# Side-chain swaps in a minibinder against a Flavobacteriaceae helix-turn-helix protein

A binder at this site has to cover nonpolar side chains while accommodating nearby charges and loop backbone, which are costly to strip of water unless they find polar partners. The target is a sigma factor-like helix-turn-helix DNA-binding protein from Flavobacteriaceae, possibly a single domain of it. Every binding outcome here comes from a predicted score for a modelled structure, so neither is measured.

Target sequence: MEELDPPLINQLISKVTQEIKKLPPKCQAIFVLSKKDGLTNKEISEYMEVSVKTVEAHITNAFEILREKLGEEYSSFLFLLFGKYQGNPVISSSTTK

Starting 86-residue minibinder: SVRQEREINRALAPFRLEVLAEVNKRLEEEGKNVDIESVLEKLDEFAENALKFIKENYTDKELIEDAEKYLKEYRKVLREFLEARQ

Predicted starting complex, target first:
Amino acid sequence: MEELDPPLINQLISKVTQEIKKLPPKCQAIFVLSKKDGLTNKEISEYMEVSVKTVEAHITNAFEILREKLGEEYSSFLFLLFGKYQGNPVISSSTTK
Amino acid sequence: SVRQEREINRALAPFRLEVLAEVNKRLEEEGKNVDIESVLEKLDEFAENALKFIKENYTDKELIEDAEKYLKEYRKVLREFLEARQ
């Protein structure tokens, strides 16, 4: 095996970035503010003059679109790249429940 | 608190970048022969550093426990991701 693939992580980031650019404009803007610029949902809601629930909906929709376009195999990578949001952002609760 | 949750989440972003940079480096150097356990040991080092910083700067016990659970889940997901690519 003489052929070596380019670094996998760079390939995956590039493809995710391409799909982010295709998001609906408001959805894309909110997603970038949240994930690239690190703003909280409250800060984004104030900046964009929309409700916090609207911000949450756009972020959820962005992840849903990304999963649909990229496929199930990217679900793990989206988590590794963006943290704990995989469409149903639930922090693990105690096992006693 | 909302402020501590934001700051802890922001502190975890460098951890993710460090891990992904390490994975990228190992895949570039070793290809399919990447030693997954060696990668996870490096992840544990990065996670220990992140958790130490969080514990030194924040007091909300529930948020710190959530960060610990997040780091364990991250490790599990990374292992599965690497195993699927071999």
């Amino acid at each position: 095996m003489e052929e070596l693939d380019p670094p996998l992580i760079n390939q995956l980031i590039s493809k995710v970035t391409q799909e982010i650019k295709k998001l609906p404009p408001k959805c894309q803007a909110i997603f970038v503010l949240s994930k690239k610029d690190g703003l909280t949902n409250k800060e984004i809601s104030e900046y964009m003059e929309v409700s916090v629930k609207t911000v949450e909906a756009h972020i959820t929709n962005a992840f849903e679109i990304l999963r649909e376009k990229l496929g199930e195999e990217y679900s793990s990578f989206l988590f590794l790249l963006f943290g704990k949001y995989q469409g149903n952002p639930v922090i693990s609760s105690s096992t006693t429940k | 608190s909302v402020r501590q949750e934001r700051e802890i989440n922001r502190a975890l972003a460098p951890f993710r970048l460090e891990v992904l940079a390490e994975v990228n480096k190992r895949l570039e150097e070793e290809g399919k022969n990447v030693d997954i356990e060696s990668v996870l040991e490096k992840l544990d080092e990065f996670a220990e550093n992140a958790l130490k910083f969080i514990k030194e700067n924040y007091t909300d016990k529930e948020l710190i426990e959530d960060a610990e659970k997040y780091l364990k889940e991250y490790r599990k997901v990374l292992r599965e991701f690497l195993e699927a690519r071999q």

At the start, binder helix 1 runs from target G38, T40 and E43, past target L81 to G83, to target P7 to I9. Binder helix 3 lies mainly against target F79 and L80. Each variant is made from, and compared with, the current lead, meaning the best design so far. Residues belong to the binder unless marked as the target's.

## 1. Position 13

Swapping A to I at position 13 sends computed binding sharply up. A13, in helix 1, has no stable contact, whereas I13 grazes target K35, K36 and G38, and N9 now rests on target G38. The larger side chain may fill a gap beside this target loop, although such light contacts do not fully explain the gain. This variant becomes the current lead.

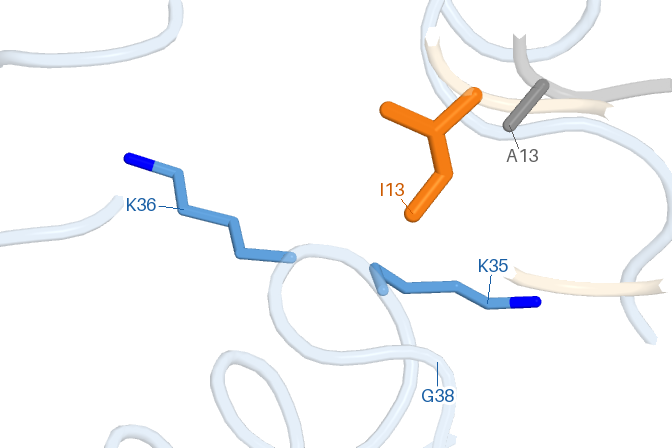
A to I at position 13 with target K35, K36 and G38, showing the old side chain in gray, the new in orange and the target's residues in blue. Only one of the repeated predictions is pictured each time, with dashes for its possible hydrogen bonds; only those that persist from model to model count as bonds in the text.

## 2. Position 5

The variant with E to N at position 5 is far inferior by the score. Near the start of helix 1, E5 lies against target T40, while N5 has no lasting partner. R6 picks up target T40, but V2 loses target E43, and N9 loses its packing and backbone hydrogen bond with target G38. Glutamate may help seat this whole end of the helix.

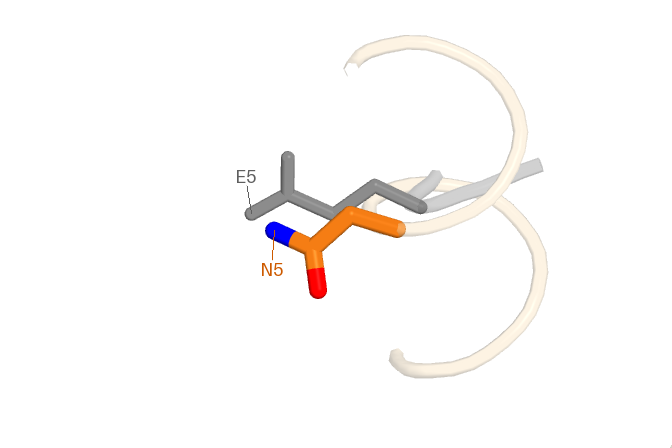
E to N at position 5, with the old binder overlaid on the new pose and no target residue near enough to draw.

## 3. Position 5

With E to L at position 5, computed binding goes down. Leucine does not hold target T40, and the binder shifts. R10 gains target G38, but V2 and R6 both leave target E43, breaking the R6 salt bridge. Nonpolar bulk appears to be a poor substitute for glutamate here.

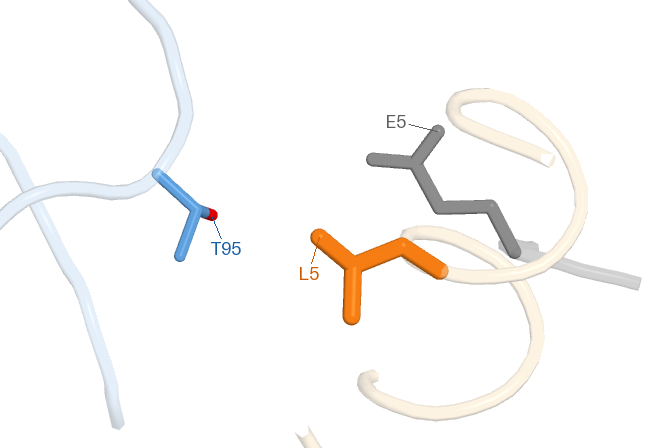
E to L at position 5 with target T95, the old binder overlaid on the new pose.

## 4. Positions 16, 28 and 73

Combining R to M at position 16, E to I at position 28 and E to I at position 73 gives a variant that is inferior by the score. R16 hydrogen-bonds to the backbone of target L81 and lies along target F82 and G83. M16, with no side-chain donor, only brushes that region. I28 loses target P7, while I73 sits more firmly on target F79. The missing hydrogen bond is a plausible cause, but no swap is isolated.

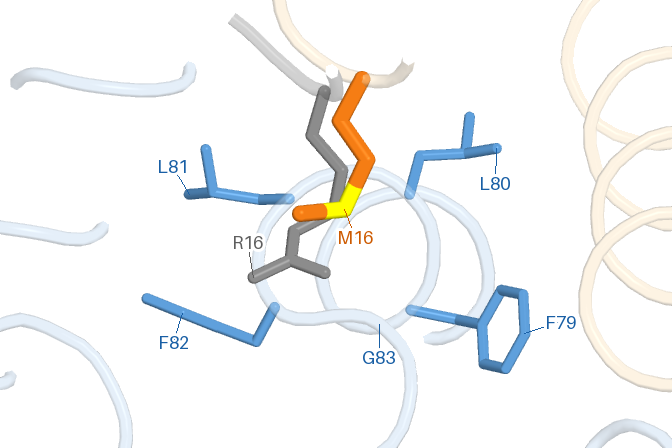
R to M at position 16, with target F79 to G83.

## 5. Positions 6, 16 and 74

After R to N at position 6, R to Q at position 16 and Y to F at position 74, computed binding drops steeply. N6 touches target T40 in place of the salt bridge to target E43. Q16 bonds to the backbone of target L80 instead of L81. F74 keeps its packing on target F79 and L80 but, lacking a hydroxyl, loses its hydrogen bond to the latter. The binder shifts, perhaps because several polar anchors change at once.

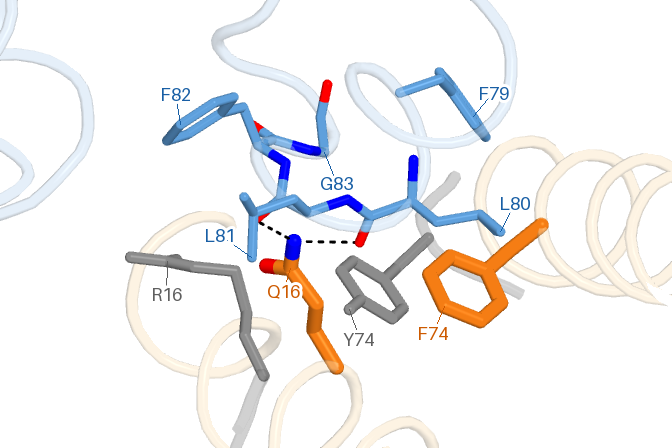
R to Q at position 16 and Y to F at position 74, with target F79 to G83.

## 6. Position 5

Changing E to H at position 5 makes the design much inferior by the score. H5 meets target N88 rather than T40 in a shifted pose. V2 and R6 stop packing against target E43, and N9 loses its hydrogen bond to target G38. As with asparagine and leucine, the cost seems to spread to neighbors along the helix.

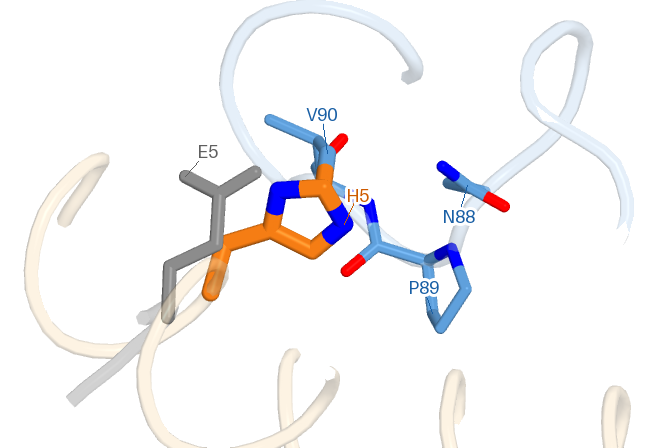
E to H at position 5 with target N88, P89 and V90, the old binder overlaid on the new pose.

## 7. Position 17

The swap of L to F at position 17 leaves computed binding essentially unchanged. In the middle of helix 1, the ring turns a glancing contact with target L81 into fuller packing. That extra contact brings no evident benefit, and the current lead keeps L17.

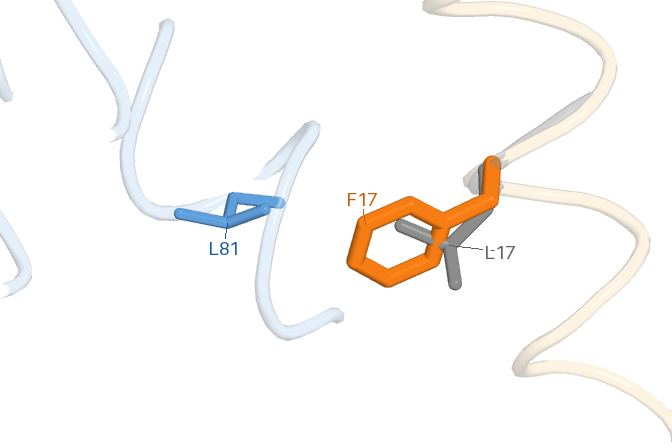
L to F at position 17, with target L81.

## 8. Positions 78, 81 and 85

A variant carrying L to Y at position 78, F to M at position 81 and R to G at position 85 is far inferior by the score. Y78 still meets target L80. However, F81 spans target I9, L12, F77 and L80, whereas M81 reaches only the last, and G85 gives up target L8. N24 also loses its hydrogen bond to target I9. Thinner nonpolar coverage and glycine's tendency to fray helices could both contribute.

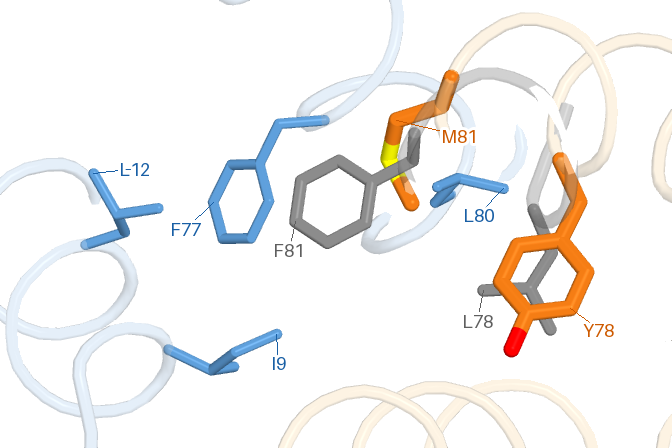
F to M at position 81 and L to Y at position 78, with target I9, L12, F77 and L80.

## 9. Positions 10, 27 and 70

With R to Q at position 10, L to Y at position 27 and Y to H at position 70, computed binding goes up. Q10 preserves the hydrogen bond to the backbone of target D37, and H70 preserves packing on target F79 and G83. Y27 has no stable contact where L27 grazed target L8. N24 gains a hydrogen bond to the backbone of target N10, which may help, since contacts at the swapped positions explain little. All three swaps enter the current lead.

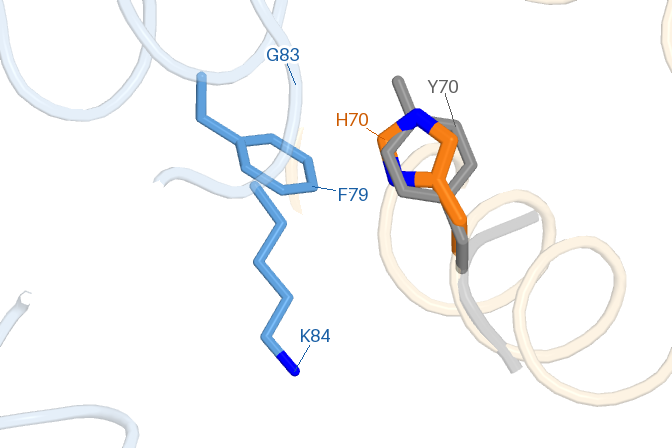
Y to H at position 70, with target F79, G83 and K84.

## 10. Positions 10, 13 and 17

Together, Q to V at position 10, I to T at position 13 and L to E at position 17 bring computed binding far down. Valine's side chain cannot hydrogen-bond to target D37, and the more polar T13 and E17 lose their predecessors' light contacts. V2, E5 and R6 each lose a packing partner, while N9 now engages target F82 to K84. This suggests that the start of helix 1 is no longer held in the same way.

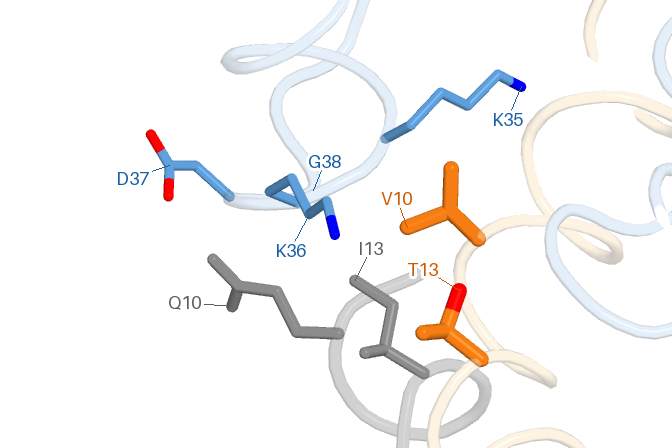
I to T at position 13 and Q to V at position 10, with target K35 to G38.

## 11. Positions 6, 28 and 85

The set of R to Q at position 6, E to Y at position 28 and R to F at position 85 is inferior by the score, by a wide margin. Q6 contacts target T40 and hydrogen-bonds to target N41, but the salt bridge to target E43 is gone. Y28 adds target L4, and F85 retains target L8. The pose shifts, and V2 and E5 lose their partners, consistent with R6 helping to position helix 1, though the other swaps may contribute.

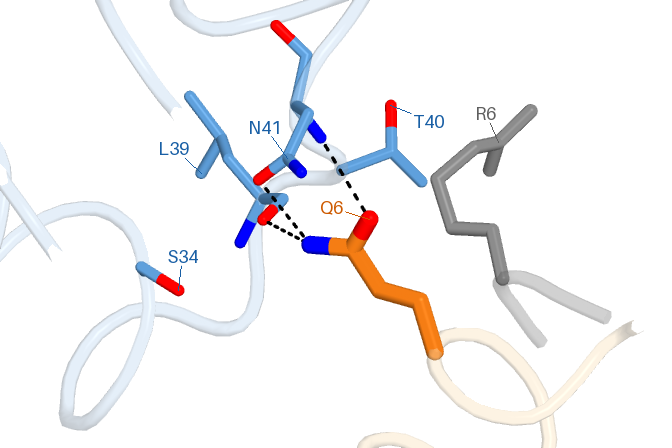
R to Q at position 6 with target S34, L39, T40 and N41, the old binder overlaid on the new pose.

## 12. Positions 14, 81 and 85

Swapping P to A at position 14, F to Y at position 81 and R to Q at position 85 yields a variant that is superior by the score. Position 14 has no stable contact before or after, but removing proline may make helix 1 more regular. Y81 keeps target F77 and L80 while releasing target I9 and L12, and Q85 meets target P6 instead of L8. N24, E28 and K32 gain contacts with target N10, L8 and D5, respectively, which may outweigh the losses. The three swaps are carried forward together.

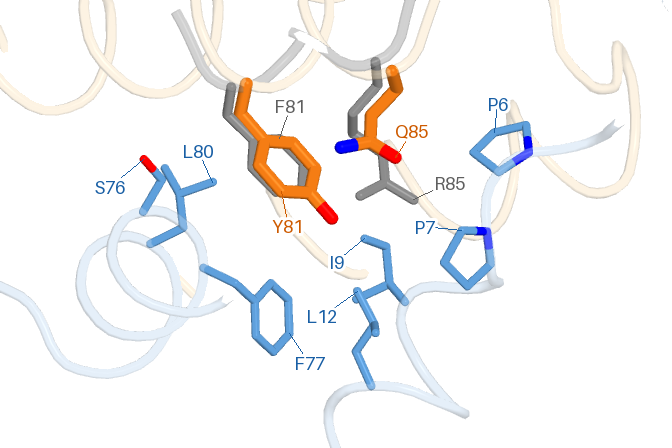
F to Y at position 81 and R to Q at position 85, with target residues including P6, I9, L12, F77 and L80.

## 13. Positions 16, 74 and 85

With R to F at position 16, Y to R at position 74 and Q to L at position 85, computed binding falls sharply. F16 loses the hydrogen bonds to the backbone of target L81 and F82 and only skims target L80. R74 keeps target F79 but neither packs against nor bonds to target L80, and L85 leaves target P6. The loss of several partners for the target backbone is a likely contributor.

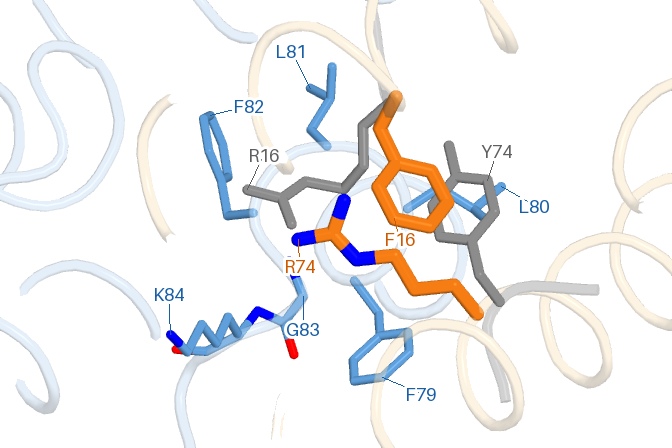
Y to R at position 74 and R to F at position 16, with target F79 to K84.

## 14. Positions 10, 16 and 70

The variant with Q to M at position 10, R to I at position 16 and H to I at position 70 is greatly inferior by the score. The prediction cannot place this binder reliably, so its contacts are unknown. On chemical grounds, M10 and I16 cannot supply the side-chain hydrogen bonds that Q10 and R16 make to the target backbone.

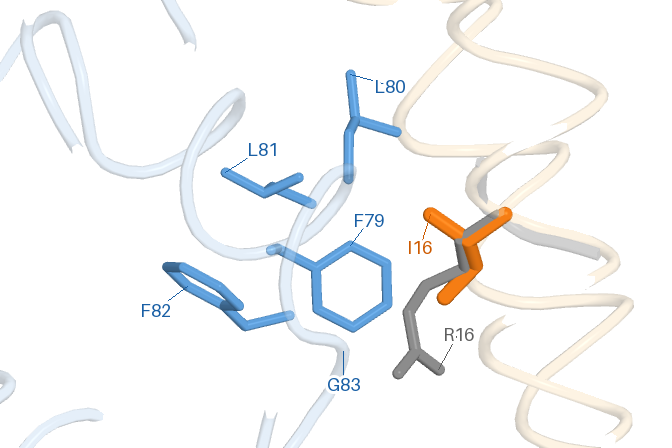
R to I at position 16 with target F79 to G83, the variant overlaid on the earlier design's pose.

## 15. Positions 5, 17 and 74

After E to R at position 5, L to R at position 17 and Y to E at position 74, computed binding goes down. R5 still reaches target T40, but R17 loses the faint contact with target L81. E74 touches target L80 without the hydrogen bond and no longer covers target F79. A carboxylate probably suits this nonpolar patch poorly, though its share of the decline is unknown.

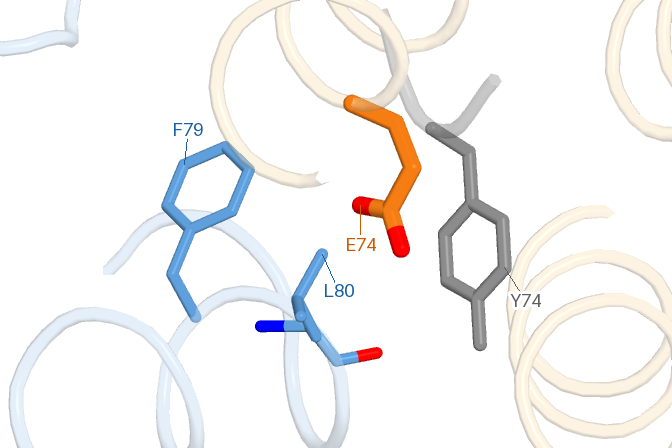
Y to E at position 74, with target F79 and L80.

## 16. Positions 2, 5 and 10

Introducing V to N at position 2, E to F at position 5 and Q to N at position 10 leaves the design inferior by the score. N2 keeps target E43 but loses target T40, which F5 still contacts. Binder N10, one methylene shorter than glutamine, loses the hydrogen bond to target D37. Reach may therefore matter at position 10, alongside any effect of the other swaps.

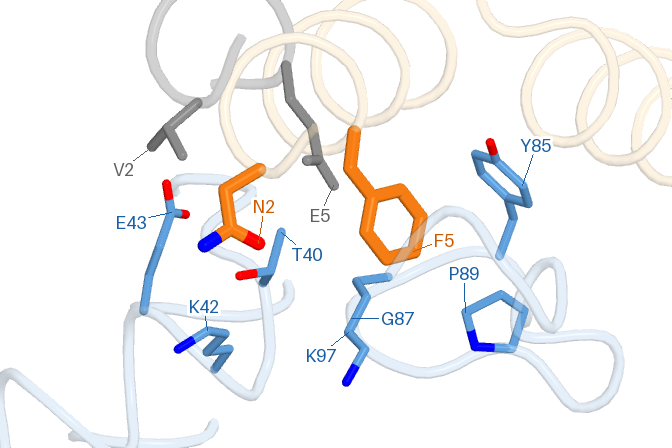
V to N at position 2 and E to F at position 5, with target residues including T40, K42 and E43.

## 17. Position 73

The variant with E to R at position 73 is about level with the current lead by the score. Both side chains lie against target F79 from helix 3, suggesting that their aliphatic stems matter more than their charge. V77 gains target S76, while K32 loses its backbone hydrogen bond with target D5. E73 is retained.

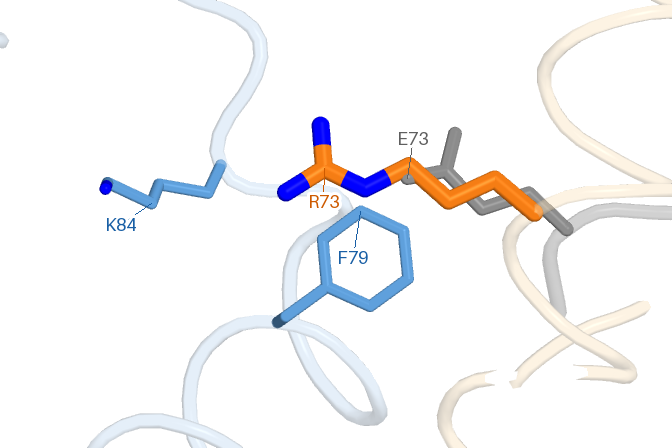
E to R at position 73, with target F79 and K84.

## The resulting design and what the predictions favor

The best design is variant 12, which is far superior to the start by the score. It carries Q10, I13, A14, Y27, H70, Y81 and Q85.

Final sequence: SVRQEREINQALIAFRLEVLAEVNKRYEEEGKNVDIESVLEKLDEFAENALKFIKENYTDKELIEDAEKHLKEYRKVLREYLEAQQ

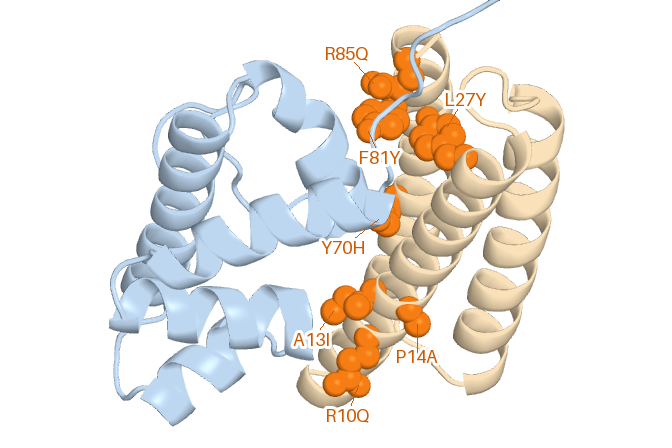
The whole final complex, with the target in pale blue, the binder in pale orange and side chains that differ from the start as orange spheres.

The predictions favor a nonpolar contact surface bordered by hydrogen bonds to the target backbone. L20, V23, Y74, V77, L78 and Y81 cover the patch formed by target I9, F77, F79, L80 and L81. Polar side chains N9, Q10, R16 and N24, together with Y74, bond to the surrounding backbone, and Y27 now lies against target P6 and I9.

At the start of helix 1, the favored arrangement has E5 on target T40 and R6 paired with target E43. Single swaps give the clearest support for keeping glutamate at position 5 and choosing isoleucine over alanine at position 13. Combined swaps suggest, less firmly, a long hydrogen-bond donor at position 10, arginine at 6 and 16, tyrosine at 74 and an aromatic ring at 81. Position 17 tolerates leucine or phenylalanine, and position 73 glutamate or arginine.

The predictions disfavor swaps that pull helix 1 away from target G38 to E43. They also disfavor combinations that remove the donors at positions 10, 16 or 74, put charge at 17 or 74, or trim the side chains at the end of helix 3.